The target was the hemerythrin domain-containing protein of Azohydromonas caseinilytica.

Target sequence: MTTAASLCRPLAGIRSTCPGTPQSACPGATAAPREKPETPPQAGDQQKEQTAQRICKLLLMHAQLEEELLYPAARQALGRNDLIEEAKVEHASARDLIKQIQGMDPSEELYDAKVKVLGEYTKHHVQEEENELIPQLQQKGGLDLSALGRQMMTRRQELMQQMGVQEQQSA

Starting minibinder sequence: MSKKKRERKARLERMVAEGFSEFMSERGNYSAEANLALVEGGPDAALKAAEKYLKKLKKARKRFMRVIEEAEAQ

Backbone model:
């Protein structure tokens, strides 16, 4: 008794018409190149990349303001200080991570992890300055924080124009 | 006379330091929170987080500017 029509249904799950000759066993399936498609990035990936680039520019501007103005003033007021030296190392590490992210396609395996680590690293860095460095500057005295703050606000506006970064409008 | 002036100067210096700290923190928090939101919820979530912290930064900047102006008038 032959049920040829019934046997065709199982063929959807089994390729018995492909005996599995080794040479033709799917050369393309064996080692799909890790090459990306030649097509442009998807719209969601492009928006994600543009958002990440904007955030990275703001972080670079943050680091530059501190290195140009805050840290020299803090070093002059406090002398050699582990917090300042650690902060400079943290800036160098953050710049390196930003450089890596900026050279990546958003679809790459480690992209999201690197952006997350950058965010967590930045948050820790800011908390250290708020909770330790700035209180030491206040306690020491002698540094005019109002004058420094005005210098940093002025310089920030210059850097935003130079880097092409704008704050939200309605403000 | 000089006691009251000294106390007012000390209070103003504390307000300047607090304003400076708040401004510096909100500048960094803006970027950090947007980065974390981007990974967890994509570009729209990053924008929403950025808008929340931009409002905080704007308020912190205004408070600090008022304190700076008061200190400069001394």
């Amino acid at each position: 008794m032959t049920t040829a029509a019934s046997l065709c249904r199982p063929l959807a799950g089994i390729r018995s018409t492909c005996p599995g000759t080794p040479q033709s066993a799917c050369p393309g399936a064996t080692a799909a190149p890790r090459e990306k498609p030649e097509t442009p990035p998807q719209a969601g990936d492009q928006q994600k990349e543009q958002t990440a680039q904007r955030i990275c520019k703001l972080l670079l501007m943050h680091a530059q303001l501190e290195e140009e103005l805050l840290y020299p003033a803090a070093r002059q007021a406090l002398g050699r200080n582990d917090l300042i030296e650690e902060a400079k190392v943290e800036h160098a590490s953050a710049r390196d991570l930003i450089k890596q992210i900026q050279g990546m396609d958003p679809s790459e395996e480690l992209y999201d992890a690197k952006v997350k680590v950058l965010g967590e690293y930045t948050k820790h860095h800011v908390q250290e300055e708020e909770n330790e460095l700035i209180p030491q500057l206040q306690q020491k005295g002698g540094l005019d924080l109002s004058a420094l703050g005005r210098q940093m606000m002025t310089r920030r506006q210059e850097l935003m124009q130079q880097m092409g970064v704008q704050e939200q409008q309605s403000a | 006379m000089s006691k009251k002036k000294r106390e007012r100067k000390a209070r103003l210096e504390r307000m300047v330091a607090e304003g400076f700290s708040e401004f510096m923190s909100e500048r960094g928090n803006y970027s950090a929170e947007a980065n974390l939101a981007l990974v967890e919820g994509g570009p729209d979530a990053a924008l929403k987080a950025a808008e929340k912290y931009l409002k905080k930064l704007k308020k912190a900047r205004k408070r600090f500017m008022r304190v700076i102006e008061e200190a400069e008038a001394q």

All structures and binding effects described here were computed, and none was measured.

In trial 1, L36→I and M65→L together yielded a predicted tighter binder and became the running best. In the binder's first helix, I36 still lay against target G119 and E120 but gave up K116, which formed a salt bridge with binder E40. In the second helix, L65 kept methionine's contact with target M153. The new ion pair may have contributed, although neither substitution was tested alone.

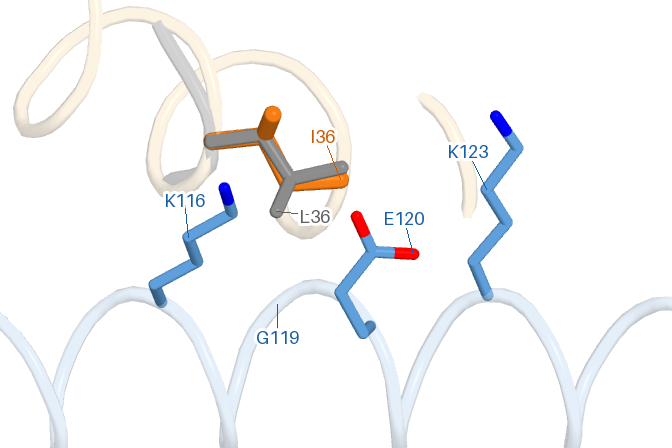
L36→I beside target K116, G119, E120 and K123, with the old side chain gray, the new one orange and target residues blue. The close-ups each come from a single predicted structure, whose polar contacts are dashed; the text counts only contacts that most of the models share.

In trial 2, the prediction was that making K58→S would leave the binder holding the target less well. This second-helix lysine had only grazed target Q168, and serine made no lasting contact. So small a loss did not readily explain the decline, and lysine was retained.

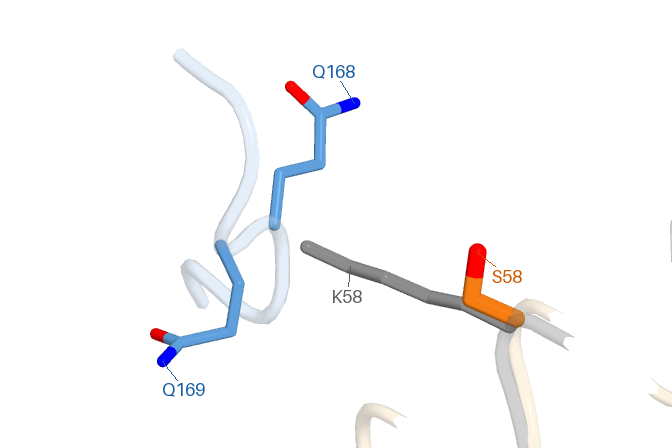
K58→S near target Q168 and Q169.

In trial 3, M24→Q sharply lowered predicted binding and was discarded. From the first helix, methionine had rested against target E66, I134 and M152, whereas the variant could not be placed reliably on the target. Glutamine is similar in length, but its flexible, polar amide probably fitted this partly hydrophobic site poorly.

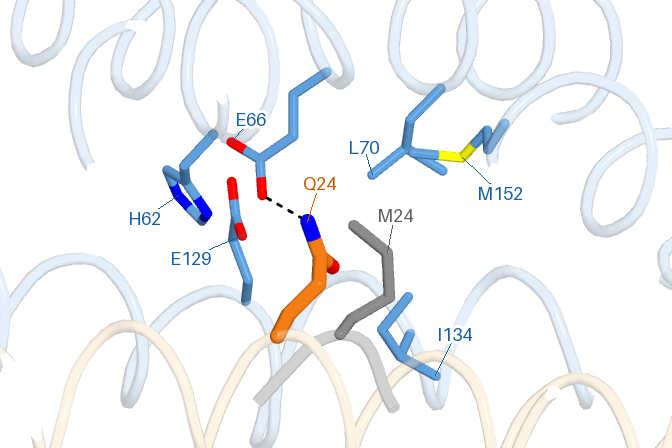
M24→Q among target H62, E66, L70, E129, I134 and M152.

In trial 4, S21→W with I36→H greatly weakened the modelled association relative to the running best. These first-helix positions had touched target I134 and the G119–E120 stretch, respectively, and the variant had no dependable binding mode. Either ring might have crowded a close approach between helices. Neither was kept.

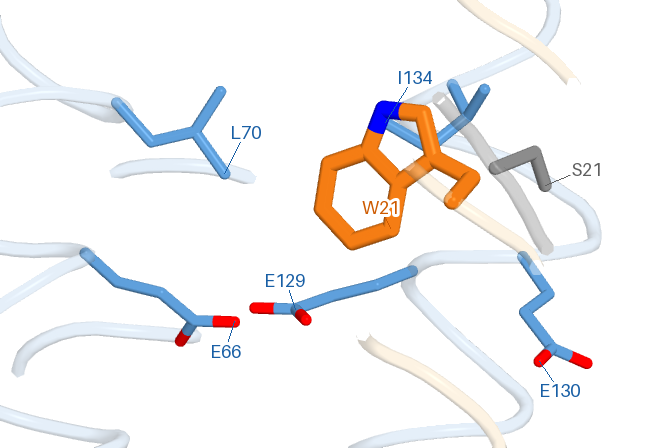
S21→W near target E66, L70, E129, E130 and I134.

In trial 5, S25→D and E33→R, both in the first helix, gave a binder expected to be looser. Serine's hydrogen bond to target E130 gave way to an aspartate sitting close to that like charge, and R33 lost the salt bridge that glutamate had made with target K123. Both changes plausibly spoiled the charge match. Binder R61 gained a salt bridge to target E167, but the pair was rejected.

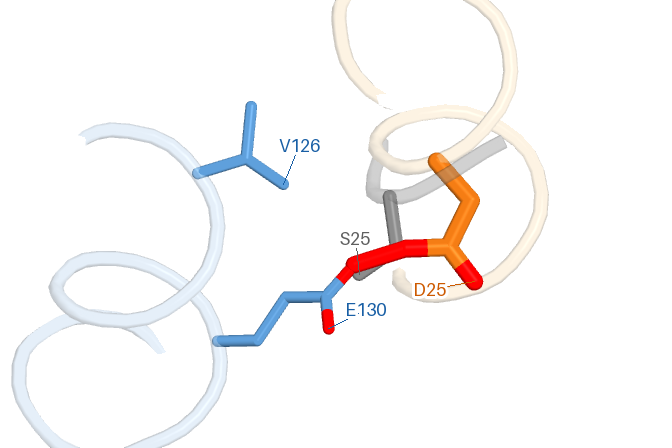
S25→D beside target V126 and E130.

In trial 6, making S21→Q, A32→D, A34→Y and P43→L was predicted to leave binding much worse, and none was adopted. Binder S21 had met target I134, A32 had nestled against G119, T122 and K123, A34 against I55, and second-helix P43 against G44, Q47 and K48. No trustworthy complex emerged. Burying a charge or a large ring where an alanine had fitted was a possible cause.

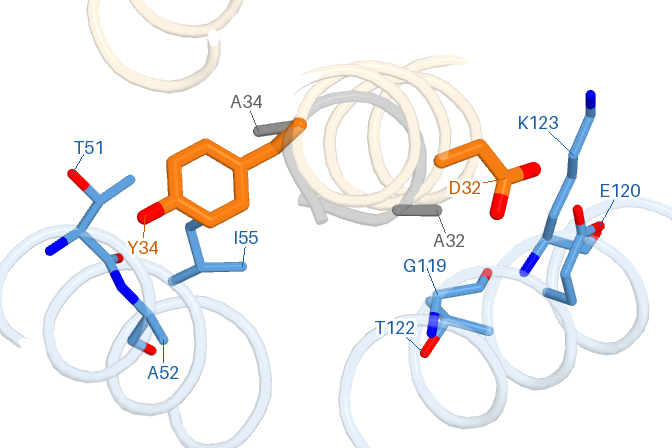
A32→D and A34→Y, laid onto the earlier design's pose, with target T51, A52, I55, G119, E120, T122 and K123.

In trial 7, F20→Y, P43→N, A46→V and E72→A steeply reduced computed binding and were dropped. First-helix F20 had occupied a hydrophobic pocket of target L70, I134, L145, L148, G149 and M152. In the second helix, P43 had sat by target Q47 and K48, A46 had brushed T51, and E72 had paired with R150. The variant's placement was uncertain, and the loss could not be assigned to any one substitution.

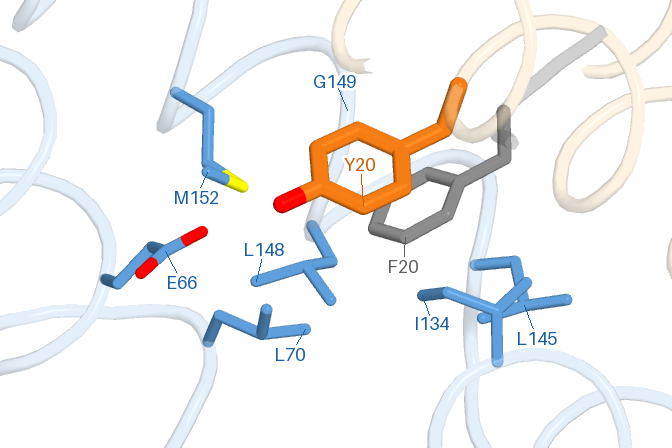
F20→Y among target E66, L70, I134, L145, L148, G149 and M152.

In trial 8, G28→S with P43→M left the predicted association far weaker than that of the running best, which stayed in place. First-helix G28 had lightly touched target H62, T122 and V126, and serine pressed against V126. M43 kept only a glancing contact with target Q47. Serine may have needed room that glycine left free, or the loss of proline's contacts may have mattered.

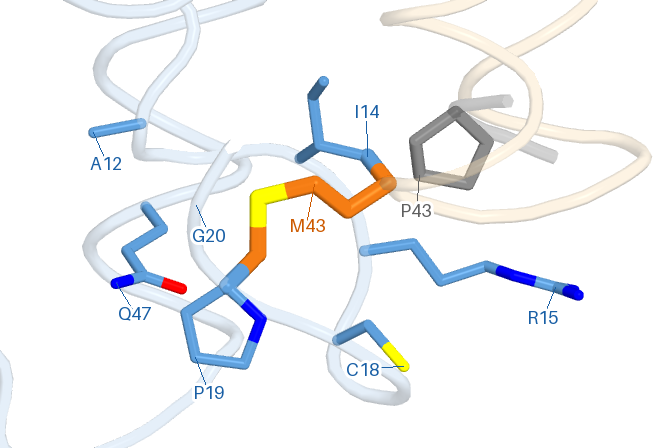
P43→M with target A12, I14, R15, C18, P19, G20 and Q47.

In trial 9, L38→Y and L65→F produced a much looser binder in the model and were set aside. First-helix L38 had fitted against target K48, T51 and A52, and second-helix L65 against M153. With aromatic rings at both positions, no reliable arrangement was found, suggesting that at least one was too bulky.

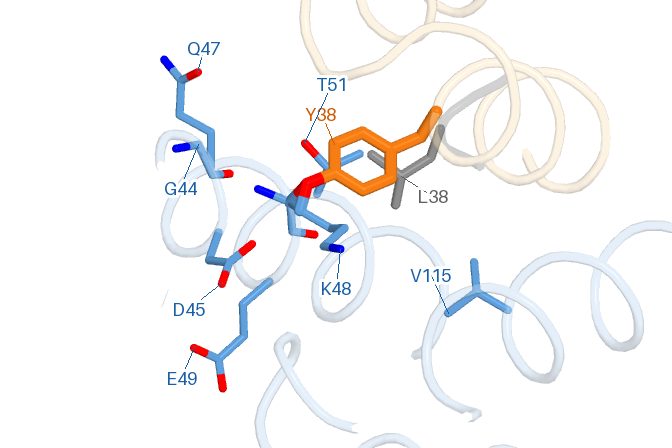
L38→Y near target G44, D45, Q47, K48, E49, T51 and V115.

In trial 10, introducing M24→R was predicted to make binding far worse, so methionine remained. Its contacts with target E66, I134 and M152 gave way to an uncertain binding mode. Although glutamates lay nearby, arginine's long, charged side chain was probably hard to accommodate beside the hydrophobic residues.

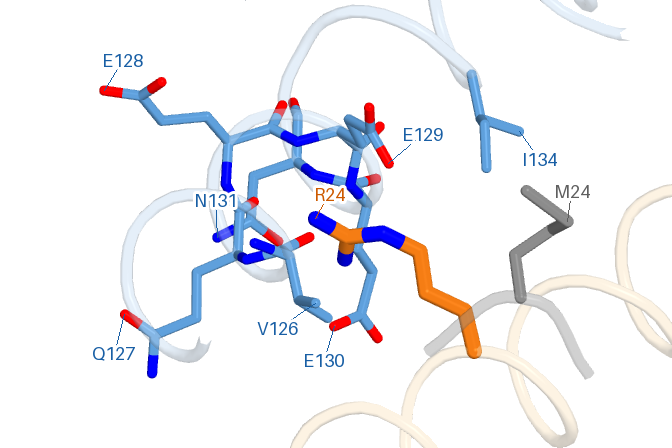
M24→R, laid onto the earlier design's pose, with target V126 through N131 and I134.

In trial 11, F20→Y alone cut predicted binding severely and was rejected. The variant could not be docked with any certainty. Tyrosine adds only a hydroxyl, but the pocket around target L70, I134 and L148 probably offered it neither space nor a hydrogen-bond partner. This substitution could by itself have accounted for the outcome of trial 7.

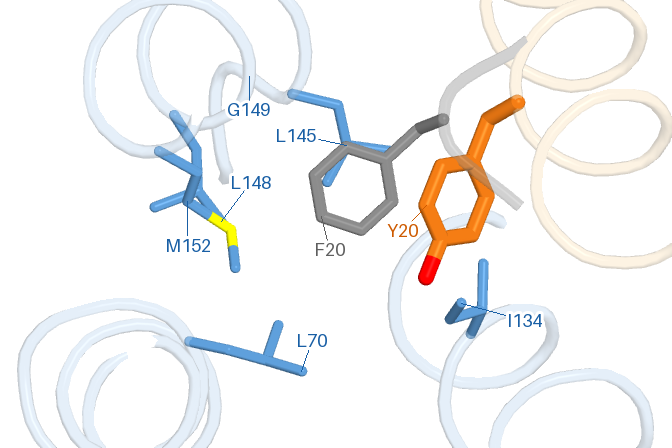
F20→Y, laid onto the earlier design's pose, among target L70, I134, L145, L148, G149 and M152.

In trial 12, M24→H strengthened the computed association relative to the running best and was carried forward. Histidine kept methionine's contact with target I134, gave up M152, and formed hydrogen bonds to E66 and E129. Its compact, rigid ring apparently combined packing with well-placed polar groups in a way that glutamine and arginine had not.

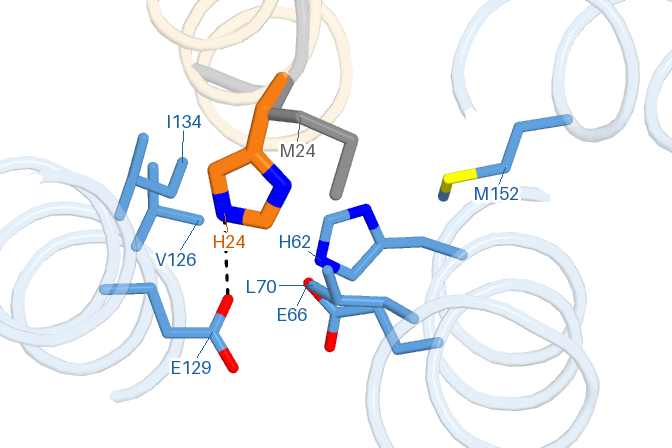
M24→H among target H62, E66, L70, V126, E129, I134 and M152.

In trial 13, N35→S and P43→I yielded a predicted tighter binder, the new running best. In the first helix, S35 stayed against target I55 and turned asparagine's contact with V115 into a hydrogen bond to its backbone. I43 kept target Q47 while releasing K48, and binder E40 settled against target K116. The hydrogen bond may have helped, but the two substitutions were not separated.

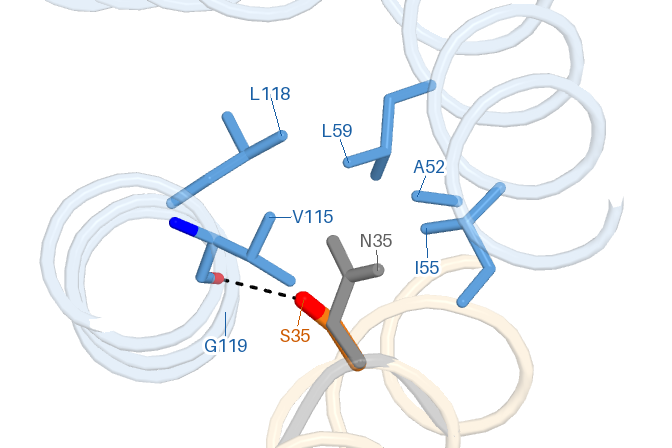
N35→S near target A52, I55, L59, V115, L118 and G119.

In trial 14, with F20→L and L38→F in place, the binder was expected to bind much worse. L20 only skimmed target I134, L145, L148 and M152, and no longer reached L70 or G149. F38 kept target K48 and T51 but exchanged A52 for V115. An underfilled pocket at position 20 was a likely cost, though the added bulk at 38 could also have contributed. Both were discarded.

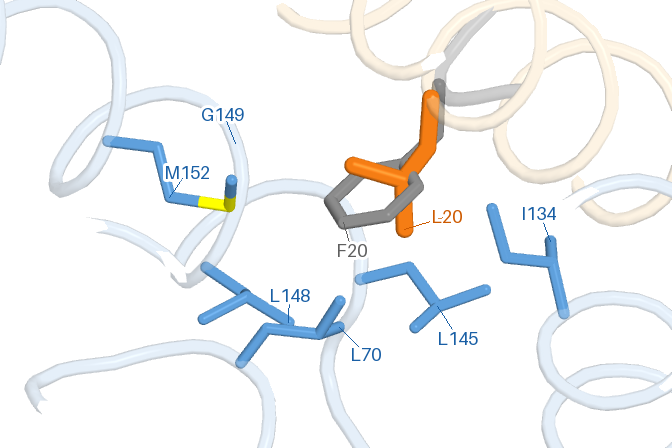
F20→L among target L70, I134, L145, L148, G149 and M152.

In trial 15, the second-helix substitutions L47→T, L57→I, R61→T and K62→E raised predicted binding and were all kept. Positions 47 and 62 had no persistent target contact before or after. I57 lost leucine's faint contacts with target R156 and E167, and T61 loosened arginine's contact with M153. Binder H24 meanwhile shifted from target E129 and I134 toward H62 and M152. These contacts did not clearly explain the gain, although reduced positive charge near target R156 may have played a part.

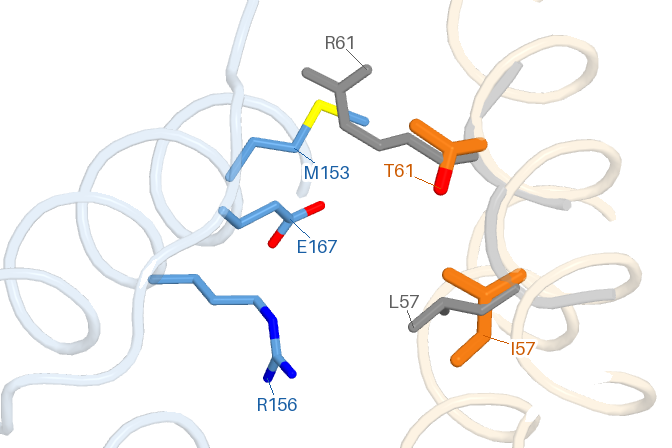
R61→T and L57→I near target M153, R156 and E167.

In trial 16, the first-helix pair R14→H and L38→W greatly weakened the predicted association compared with the running best and was not retained. H14 turned a slight contact with target Q138 into a hydrogen bond, and W38 lost T51 but reached Y111 and V115. However, binder V39 lost target D112, and binder E40 lost its salt bridge to K116. The large indole may have pushed its neighbours away from the target.

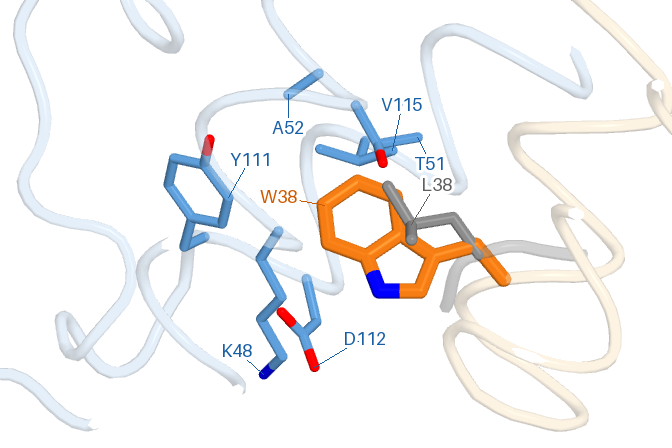
L38→W among target K48, T51, A52, Y111, D112 and V115.

In trial 17, H24→R and E72→Q gave a far looser binder by prediction and were rejected. R24 formed salt bridges with target E66, E129 and E130 and touched L70, but abandoned histidine's packing against H62 and M152. Q72 reduced the salt bridge with target R150 to a hydrogen bond. In keeping with trial 10, arginine's charge seemed unable to make up for a poorer fit, though Q72 may have shared the cost.

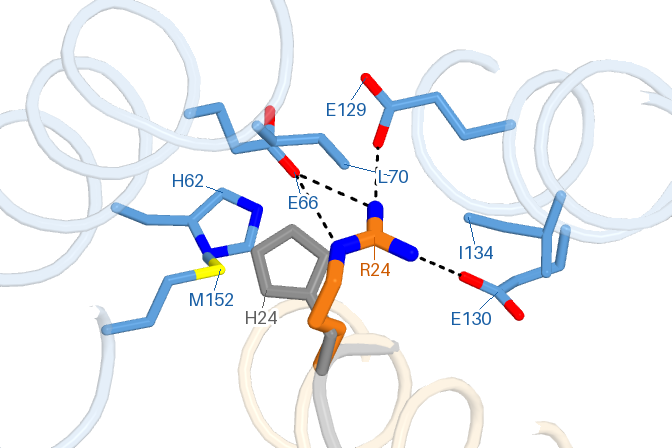
H24→R among target H62, E66, L70, E129, E130, I134 and M152.

The best design overall came from trial 15 and included the substitutions of trials 1, 12 and 13. It was predicted to bind far better than the starting design, with a confidently modelled interface.

Final sequence: MSKKKRERKARLERMVAEGFSEFHSERGNYSAEASIALVEGGIDAATKAAEKYLKKIKKATERFLRVIEEAEAQ

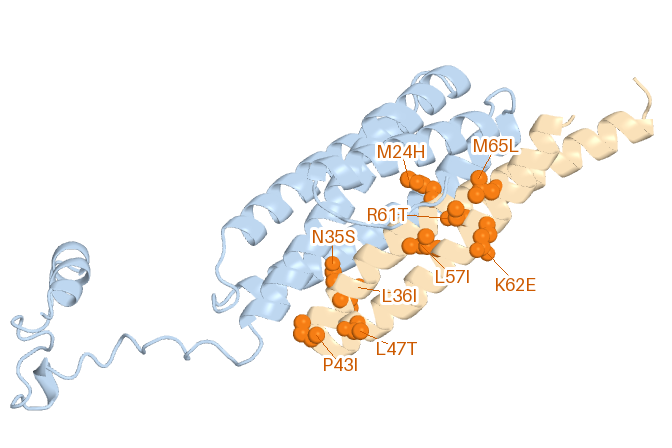
The final complex, with the target pale blue, the binder pale orange and side chains that differ from the start shown as orange spheres.

The predictions favored a binder whose first helix carried most of the interface. Phenylalanine at 20 filled the target's hydrophobic pocket around L70, I134 and M152, and histidine at 24 combined packing with a hydrogen bond to target E66. Further along, the favored designs had small residues at 21, 25, 28, 32, 34 and 35, and aliphatic ones at 36, 38 and 39. The second helix added isoleucine at 43 against target Q47 and K48, and hydrophobic residues at 64, 65 and 68 along the target's S146–M153 stretch. Binder glutamates at 33, 40 and 72 matched target K123, K116 and R150.

The clearest substitutions to avoid, each predicted to weaken binding on its own, were tyrosine at 20, glutamine or arginine at 24 and, less severely, serine at 58. Evidence from combined substitutions also argued against leucine at 20, aromatic rings at 38, bulk at the tightly fitted alanines, and like charges facing target E130 or K123. Throughout, a close fit appeared to matter more than additional contacts.